# Editing a minibinder against exodeoxyribonuclease X

A tyrosine sits amid the binding site on our target, exodeoxyribonuclease X from Morganellaceae. In the starting model, a 74-residue minibinder surrounds it with two helices, a short strand and a loop.

Target sequence: MAIHHITDEMVELSPLIEEVIDAYKGADYLVAHNAEFDKRMMPETNAPFICTLKLARRLWPELESHSNQYLRYALKLDVHVPDGLHAHRALYDCIVTASLFKRIKDDSGWSDTEMLEITNQPSLLSKLRFGKYKGMTFAEVKKENAGYLTWLLGQPDLDPDVEFSINYWLER

Starting binder: NDEEFARRVKEMVDILLRVLEENGLDPYMVDVLELAKEVFFVDMLENGTLSFTPEEYDRMSPEEFFRAYKEAKQ

In silico complex, binder last:
């Protein structure tokens, strides 16, 4: 299986990744813009994960995108970086993610517990990606035909993110 | 090598933490896999084992990159 094969390969790389973790010297949380991927890649890590992607989707569901690059632009994350550092794309992206996390905390007022809870829930989706109303937001479909959303909840093997999102938007 | 890898990691993380502090940002363990990707990329450049262009590297996810890195070390 492709997923299983990838996980096994990354377990073999765990000692090298652990060197990076050790260099952060006792930080309490792992913060990533795609924490589910990072969690799969670091199965031995005991520190809790915070996923800025899931948090941003929950805080700003109306945005067209929640990619790191889009959010930097849309939120005007103004991070001062030495000119030479722009050539180190990964370092720059880390700084952007940290700035995004601070903005999320400032705008939401969420506690660490709330952010961990949101991270451990399915992702909030804004648009349907299949079916009769593909490309429409859940909010638009609710106004057009709420019965369609409740009908989807009855379907077998529904994507957990879709199920979560239907319930979220119907309550609003 | 393991010693050189650890040295590069410490240098990279030290730079990150200093820049975060200068911007008033908390020193969380931010994007560990992205940082690791960069350190491994530099290792491949210095050892002449790259099988992809810098442009391909920039488009790679950490997962894609580590798969390619492991295959190149086989």
């Amino acid at each position: 299986m492709a997923i299983h094969h990838i996980t096994d390969e990354m377990v073999e790389l765990s000692p090298l990744i652990e060197e990076v973790i050790d260099a952060y010297k006792g930080a309490d949380y792992l913060v990533a813009h795609n924490a589910e991927f990072d969690k799969r890649m670091m199965p031995e890590t005991n520190a809790p994960f915070i996923c800025t992607l899931k948090l941003a989707r929950r805080l700003w569901p109306e945005l067209e995108s929640h990619s790191n690059q889009y959010l930097r632009y849309a939120l005007k994350l103004d991070v001062h970086v030495p000119d030479g550092l722009h050539a180190h794309r990964a370092l720059y992206d880390c700084i952007v993610t940290a700035s995004l996390f601070k903005r999320i905390k400032d705008d939401s007022g969420w506690s660490d517990t709330e952010m961990l809870e949101i991270t451990n829930q399915p992702s909030l989706l804004s648009k349907l990606r299949f079916g009769k109303y593909k490309g429409m937001t859940f909010a638009e479909v609710k106004k057009e035909n709420a019965g369609y959303l409740t009908w989807l909840l009855g379907q077998p093997d529904l994507d957990p993110d879709v199920e979560f999102s239907i319930n979220y938007w119907l309550e609003r | 090598n393991d010693e050189e890898f650890a040295r590069r990691v410490k240098e990279m993380v030290d730079i990150l933490l200093r820049v975060l502090e200068e911007n008033g940002l908390d020193p969380y363990m931010v994007d560990v896999l992205e940082l690791a990707k960069e350190v491994f990329f530099v290792d491949m450049l210095e050892n002449g084992t790259l099988s992809f262009t810098p442009e391909e590297y920039d488009r790679m996810s950490p997962e894609e990159f580590f798969r390619a890195y492991k295959e190149a070390k086989q």

Every structure and outcome here comes from computational prediction, not measurement. Each round edits the running best binder, initially the starting design, and only improvements are carried forward.

## Round 1: Glu63Leu

Binder Glu63, in helix 4, rests against target Ile6 and Phe37. According to the prediction, the Glu63Leu variant binds worse than the running best. The model cannot place it reliably. Leucine might seem to suit those nonpolar neighbours, but a partly exposed position may prefer a charged tip.

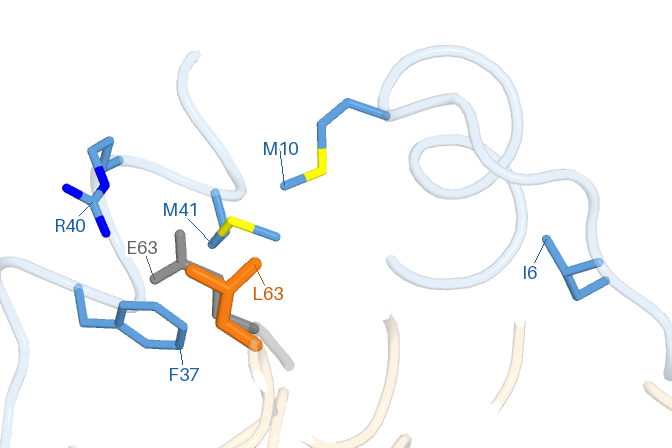
Glu63Leu near target Ile6, Phe37 and Arg40, with the old side chain gray, the new one orange and target residues blue. Here and below, any dashes link polar atoms that lie close in one sampled model; the text goes by what most predictions agree on, which may be fewer bonds.

## Round 2: Leu16Phe, Leu33Ala and Phe40Arg

Binder Leu16, in helix 1, touches target Tyr24 and Cys94. In helix 2, Leu33 meets target Ile17, Phe37, Asp38 and Met41, while Phe40 meets the target's own Leu16. If Leu16Phe, Leu33Ala and Phe40Arg are introduced, binding is expected to weaken greatly. No dependable arrangement emerges, and with three hydrophobic side chains changed together, none can be singled out.

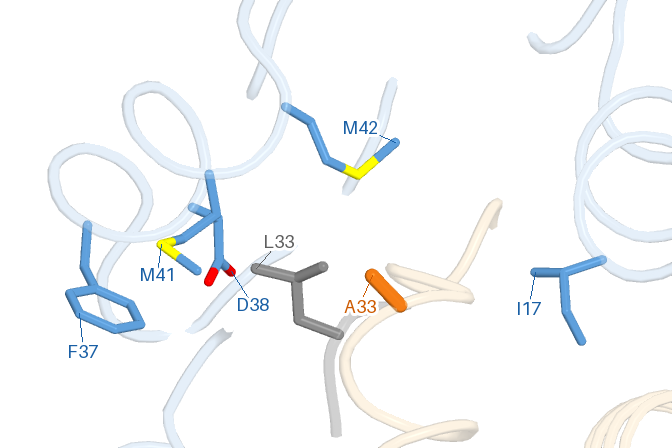
Leu33Ala beside target Ile17, Phe37, Asp38 and Met41.

## Round 3: Met29Ile

Met29, on the binder's strand, contacts target Tyr24, Ala27, Tyr29 and Leu30, and forms backbone hydrogen bonds with target Tyr29 and Val31. For Met29Ile, predicted binding is essentially unchanged from the running best. Isoleucine only grazes target Tyr24 and Val31. New contacts elsewhere, such as binder Asp26 against target Phe101, may compensate.

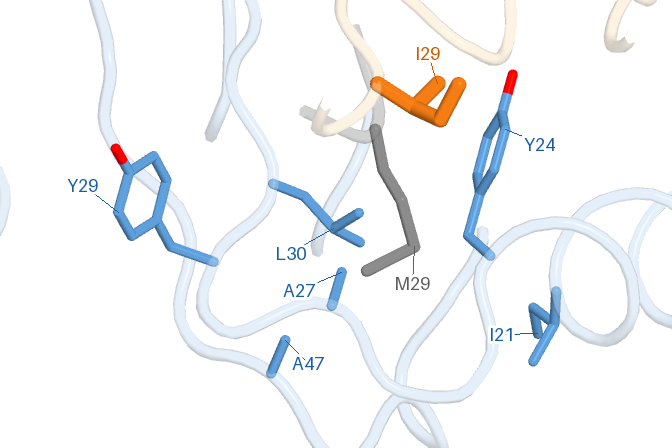
Met29Ile among target Tyr24, Ala27, Tyr29 and Leu30.

## Round 4: Leu35Arg

Binder Leu35, in helix 2, nestles against target Tyr24, Leu91 and Cys94. Computed affinity after Leu35Arg stands far below that of the running best. The variant's placement is uncertain. Arginine probably fares poorly because this nonpolar patch offers little to repay stripping water from its charge.

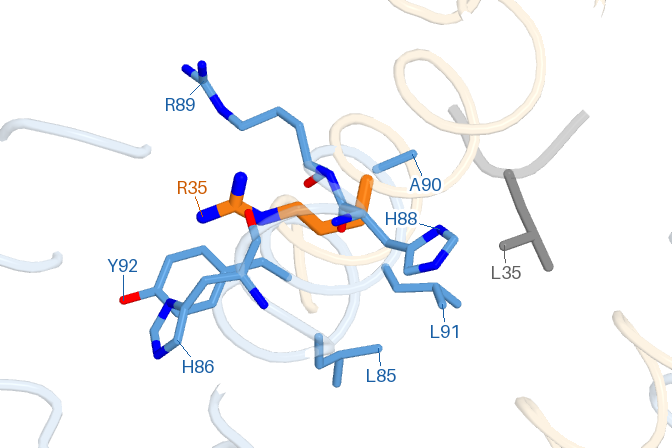
Leu35Arg, laid onto the earlier design's pose, near target His88, Arg89, Ala90 and Leu91.

## Round 5: Met29Phe

Binder Met29 lies against target Tyr24, Ala27, Tyr29 and Leu30. With Met29Phe, the binder is predicted to hold the target about as firmly. The ring keeps most of those neighbours and the backbone still bonds to target Val31, though contact with target Tyr29 goes. This position seems tolerant of different hydrophobic shapes; methionine stays.

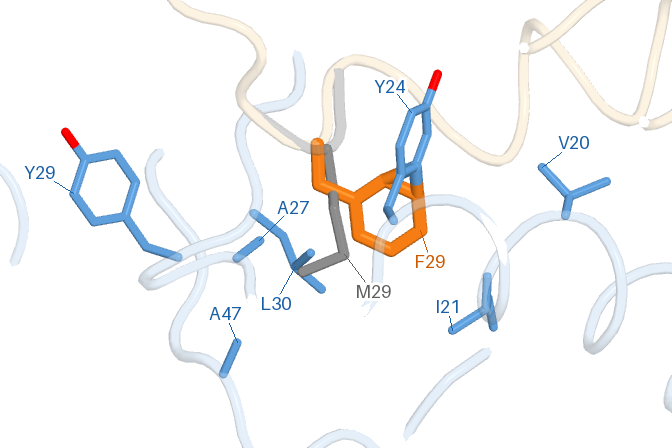
Met29Phe beside target Tyr24, Ala27 and Leu30.

## Round 6: Leu16His

Binder Leu16 reaches from helix 1 to target Tyr24 and Cys94. According to the prediction, the Leu16His variant binds far worse than the running best. The model settles on no trustworthy complex. A flat, polar ring probably fits this hydrophobic spot badly. Phenylalanine's ring may also have been awkward in round 2, though that edit is not isolated.

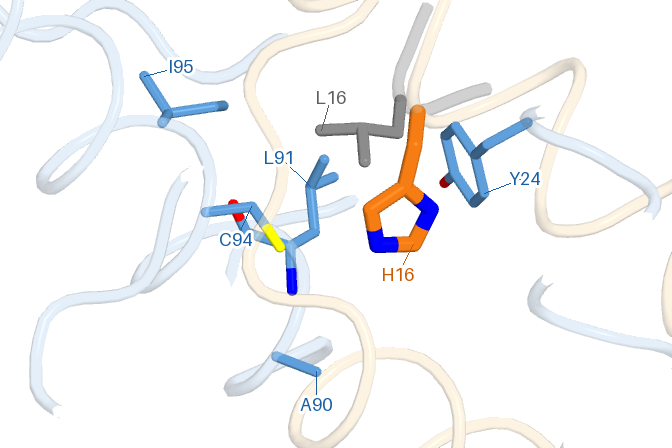
Leu16His near target Tyr24, Leu91, Cys94 and Ile95.

## Round 7: Leu33Ala

Binder Leu33, which touches target Ile17, Phe37, Asp38 and Met41, now changes alone. If Leu33Ala is introduced, binding is expected to stay about the same. Alanine still reaches target Phe37 and Met41, and its backbone hydrogen-bonds to target Asp38. Bulk seems dispensable here, so round 2's loss more likely reflects the other edits or the combination.

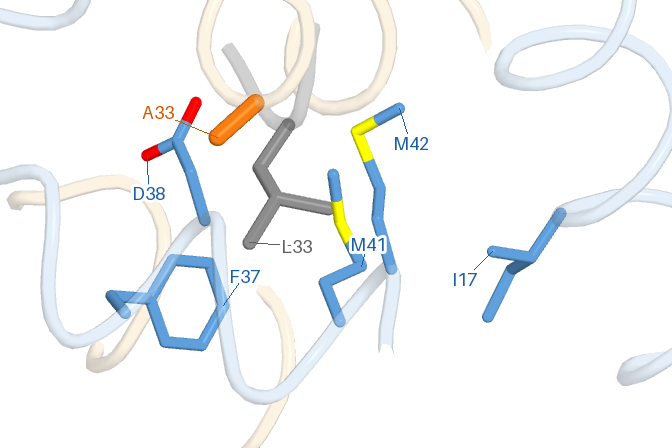
Leu33Ala with target Phe37, Asp38, Met41 and Met42.

## Round 8: Leu20Glu

Binder Leu20, in helix 1, only brushes target Ala98. For Leu20Glu, modelled binding deteriorates relative to the running best. Glutamate skims target Tyr24, Ile95 and Ala98, while the binder's strand loses hydrogen bonds to target Tyr24 and Tyr29. A charge in these largely nonpolar surroundings may unsettle the neighbouring strand.

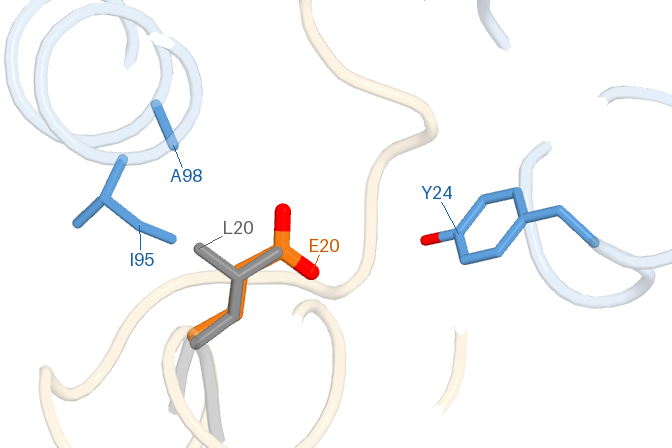
Leu20Glu near target Tyr24, Ile95 and Ala98.

## Round 9: Phe5Tyr

Binder Phe5, early in helix 1, leans on target Leu16 and Glu19. Predicted affinity after Phe5Tyr stands below that of the running best. The added hydroxyl may be costly to bury, but there is no reliable arrangement whose contacts could confirm this.

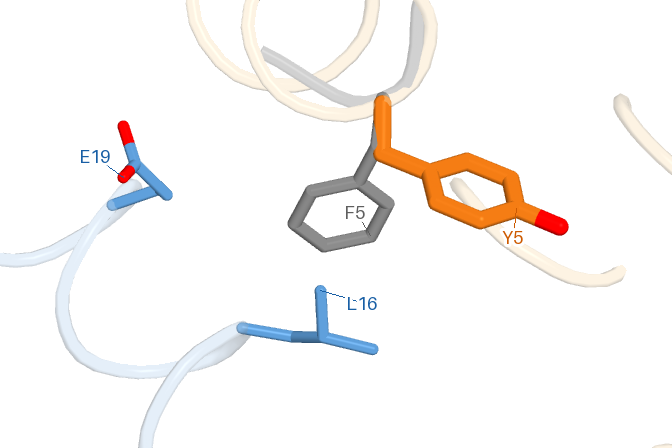
Phe5Tyr beside target Leu16 and Glu19.

## Round 10: Glu38Lys

Binder Glu38, in helix 2, hydrogen-bonds to target His88 and touches target Ala90. With Glu38Lys, the binder is predicted to hold the target much less firmly. Its position on the target becomes unclear. Lysine cannot accept a hydrogen bond as glutamate does, and nearby target Arg89 may repel it.

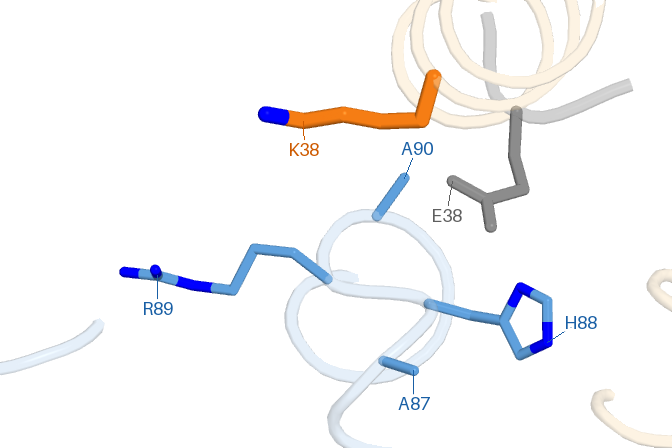
Glu38Lys near target His88, Arg89 and Ala90.

## Round 11: Pro27Gly

Binder Pro27, in the loop before the strand, makes only faint contact with target Ala27. According to the prediction, the Pro27Gly variant binds better than the running best, and replaces it. The binder shifts, and Gly27 forms backbone hydrogen bonds with target Asp28 and Tyr29. Proline is rigid and lacks an amide hydrogen. Glycine supplies both that hydrogen and flexibility, probably letting the strand pairing extend.

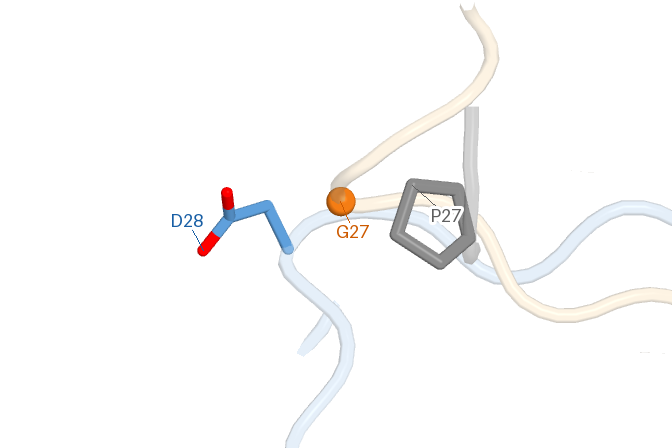
Pro27Gly near target Asp28, with the old binder laid onto the new pose.

## Round 12: Leu17Lys

Binder Leu17, in helix 1, has no consistent partner on the target. If Leu17Lys is introduced, binding is expected to stay about the same. Lysine hydrogen-bonds to the backbone of target Ala23, but such a bond may gain little over bonding to water. The edit is set aside.

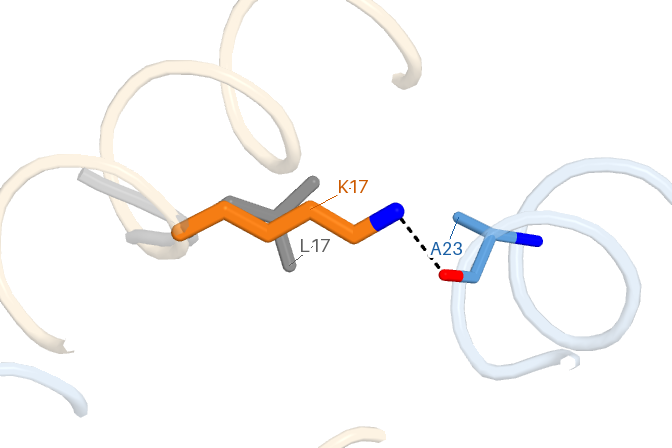
Leu17Lys beside target Ala23.

## Round 13: Leu25Lys, Gly27Val and Val32Ala

In the loops flanking the strand, binder Leu25 touches target Phe101 and Lys105, binder Gly27 bonds to target Asp28 and Tyr29, and binder Val32 meets target Tyr24 and Met42. For Leu25Lys, Gly27Val and Val32Ala together, predicted binding deteriorates sharply. The model offers no credible placement. Charge repulsion, a stiffer backbone and lost hydrophobic contact are all plausible causes that this round cannot separate.

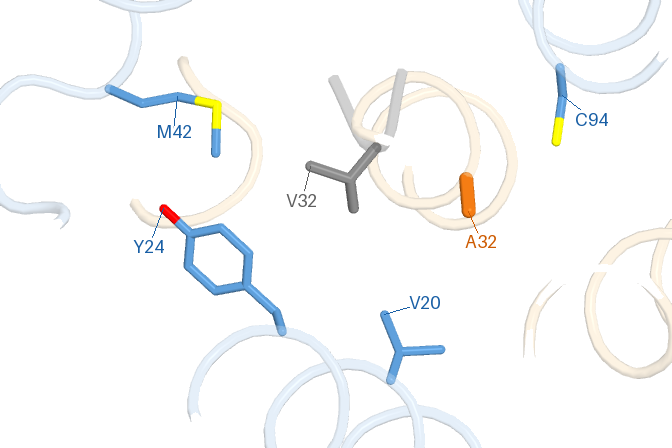
Val32Ala among target Val20, Tyr24, Met42 and Cys94.

## Round 14: Lys10Trp, Leu35Ile and Glu38Leu

Binder Lys10, in helix 1, contacts target Glu19. In helix 2, Leu35 now touches target Cys94, and Glu38 just reaches target His88 and Ala90. Computed affinity after Lys10Trp, Leu35Ile and Glu38Leu stands below that of the running best. The binder shifts: its Trp10 meets target Leu16, its Ile35 grazes target Val20 and Cys94, and its Leu38 meets target Leu91. A cost from losing glutamate would agree with round 10, but any of the edits could contribute.

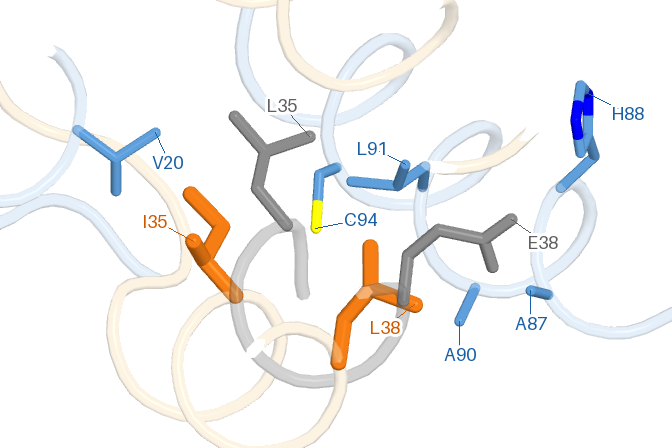
Leu35Ile and Glu38Leu near target Val20, His88, Leu91 and Cys94.

## Round 15: Met12Gln, Asp31Val and Phe40Leu

Binder Met12, in helix 1, touches target His88 and Leu91. Binder Asp31, just past the strand, contacts target Cys94 and hydrogen-bonds to target Thr97 and Val31. Binder Phe40 now lies on target Met10, Leu13 and Ile17. With Met12Gln, Asp31Val and Phe40Leu, the binder is predicted to hold the target more firmly, and all three are kept.

The binder shifts again. Its Gln12 retains both neighbours and adds a hydrogen bond to target His88. Its Val31 keeps the backbone bond to target Val31 and meets target Leu30, Met42 and Phe49, while its Leu40 touches target Pro43. Replacing a sheltered charge with a hydrophobic group may help, as may the new bond, but the credit belongs to the set.

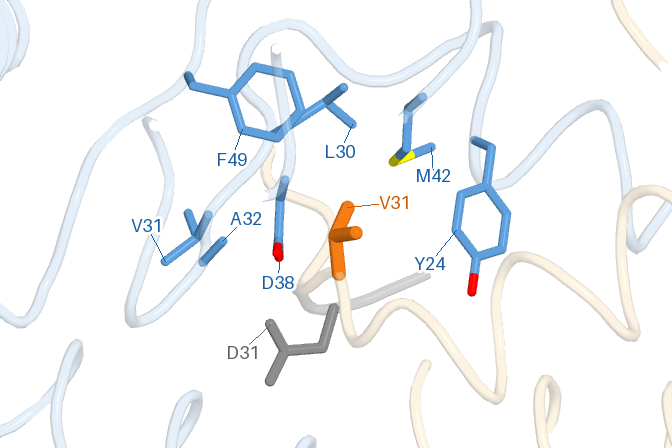
Asp31Val among target Leu30, Val31, Met42 and Phe49.

## Round 16: Leu35Ile

Binder Leu35 now sits only loosely against target Tyr24, Ala90 and Cys94. According to the prediction, the Leu35Ile variant binds better than the running best, and is carried forward. Isoleucine settles against target Ala90, Leu91 and Cys94 as the binder moves and helix 1 rearranges its contacts. Branching nearer the backbone may fit this patch better. In round 14 the same edit has different companions and a different background, which could explain the contrast.

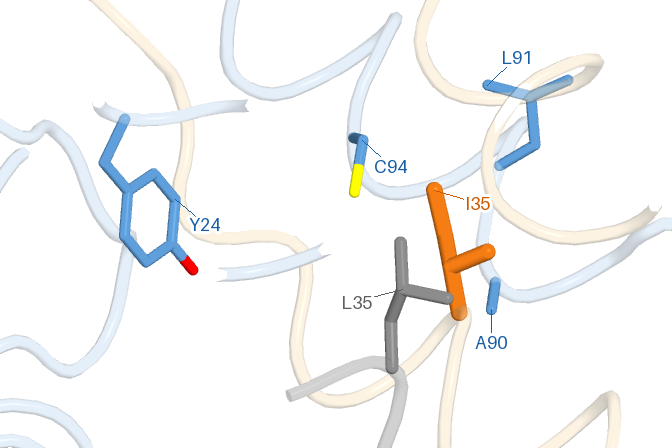
Leu35Ile with target Tyr24, Ala90, Leu91 and Cys94.

## Round 17: Val39Glu

Binder Val39, in helix 2, lightly touches target Leu16. If Val39Glu is introduced, binding is expected to weaken. Glutamate makes only glancing contact with target His88, and binder Val9 loses touch with target Glu19. These small changes do not clearly explain the decline.

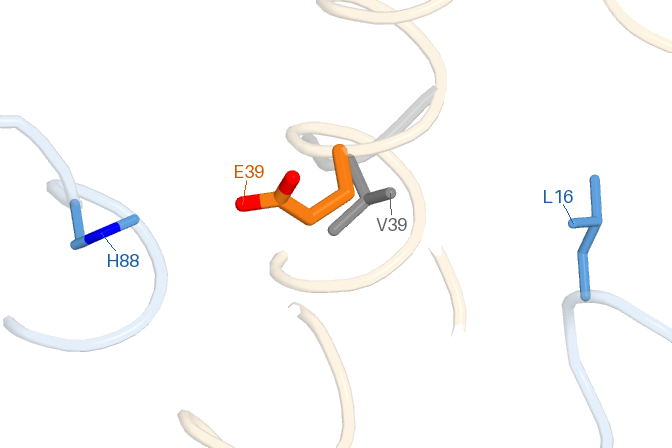
Val39Glu near target Leu16 and His88.

## The resulting design

The overall best comes from round 16 and carries Met12Gln, Pro27Gly, Asp31Val, Leu35Ile and Phe40Leu. It is predicted to bind far better than the start, with a confidently modelled interface.

Final binder: NDEEFARRVKEQVDILLRVLEENGLDGYMVVVLEIAKEVLFVDMLENGTLSFTPEEYDRMSPEEFFRAYKEAKQ

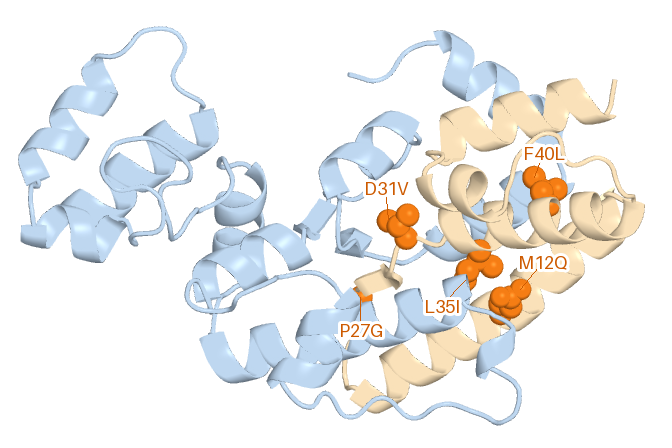
The whole final complex, with the target pale blue, the binder pale orange and side chains that differ from the start as orange spheres.

## What this target wants from a binder

The predictions favor backbone pairing with target Asp28, Tyr29 and Val31, helped by glycine at binder position 27. Beside it, binder Tyr28 lies against target Phe101 and hydrogen-bonds to target Lys105 and Asp112, though no round tests it.

Around this pairing, they favor aliphatic side chains. Binder Leu16 and Ile35 cover the patch around target Leu91, Cys94 and Ile95, and binder Val32 meets target Tyr24. Toward the edges, they favor phenylalanine at binder position 5, glutamate at 38 near target His88 and Arg89, and glutamate at 63. Binder Gln12, Val31 and Leu40 are supported only as a group. Binder position 29 accepts other large hydrophobic residues, and position 33 tolerates alanine.

The predictions argue most strongly against histidine at binder position 16 and positive charge at 35 or 38. They also disfavor glutamate at 20 or 39, tyrosine at 5 and leucine at 63.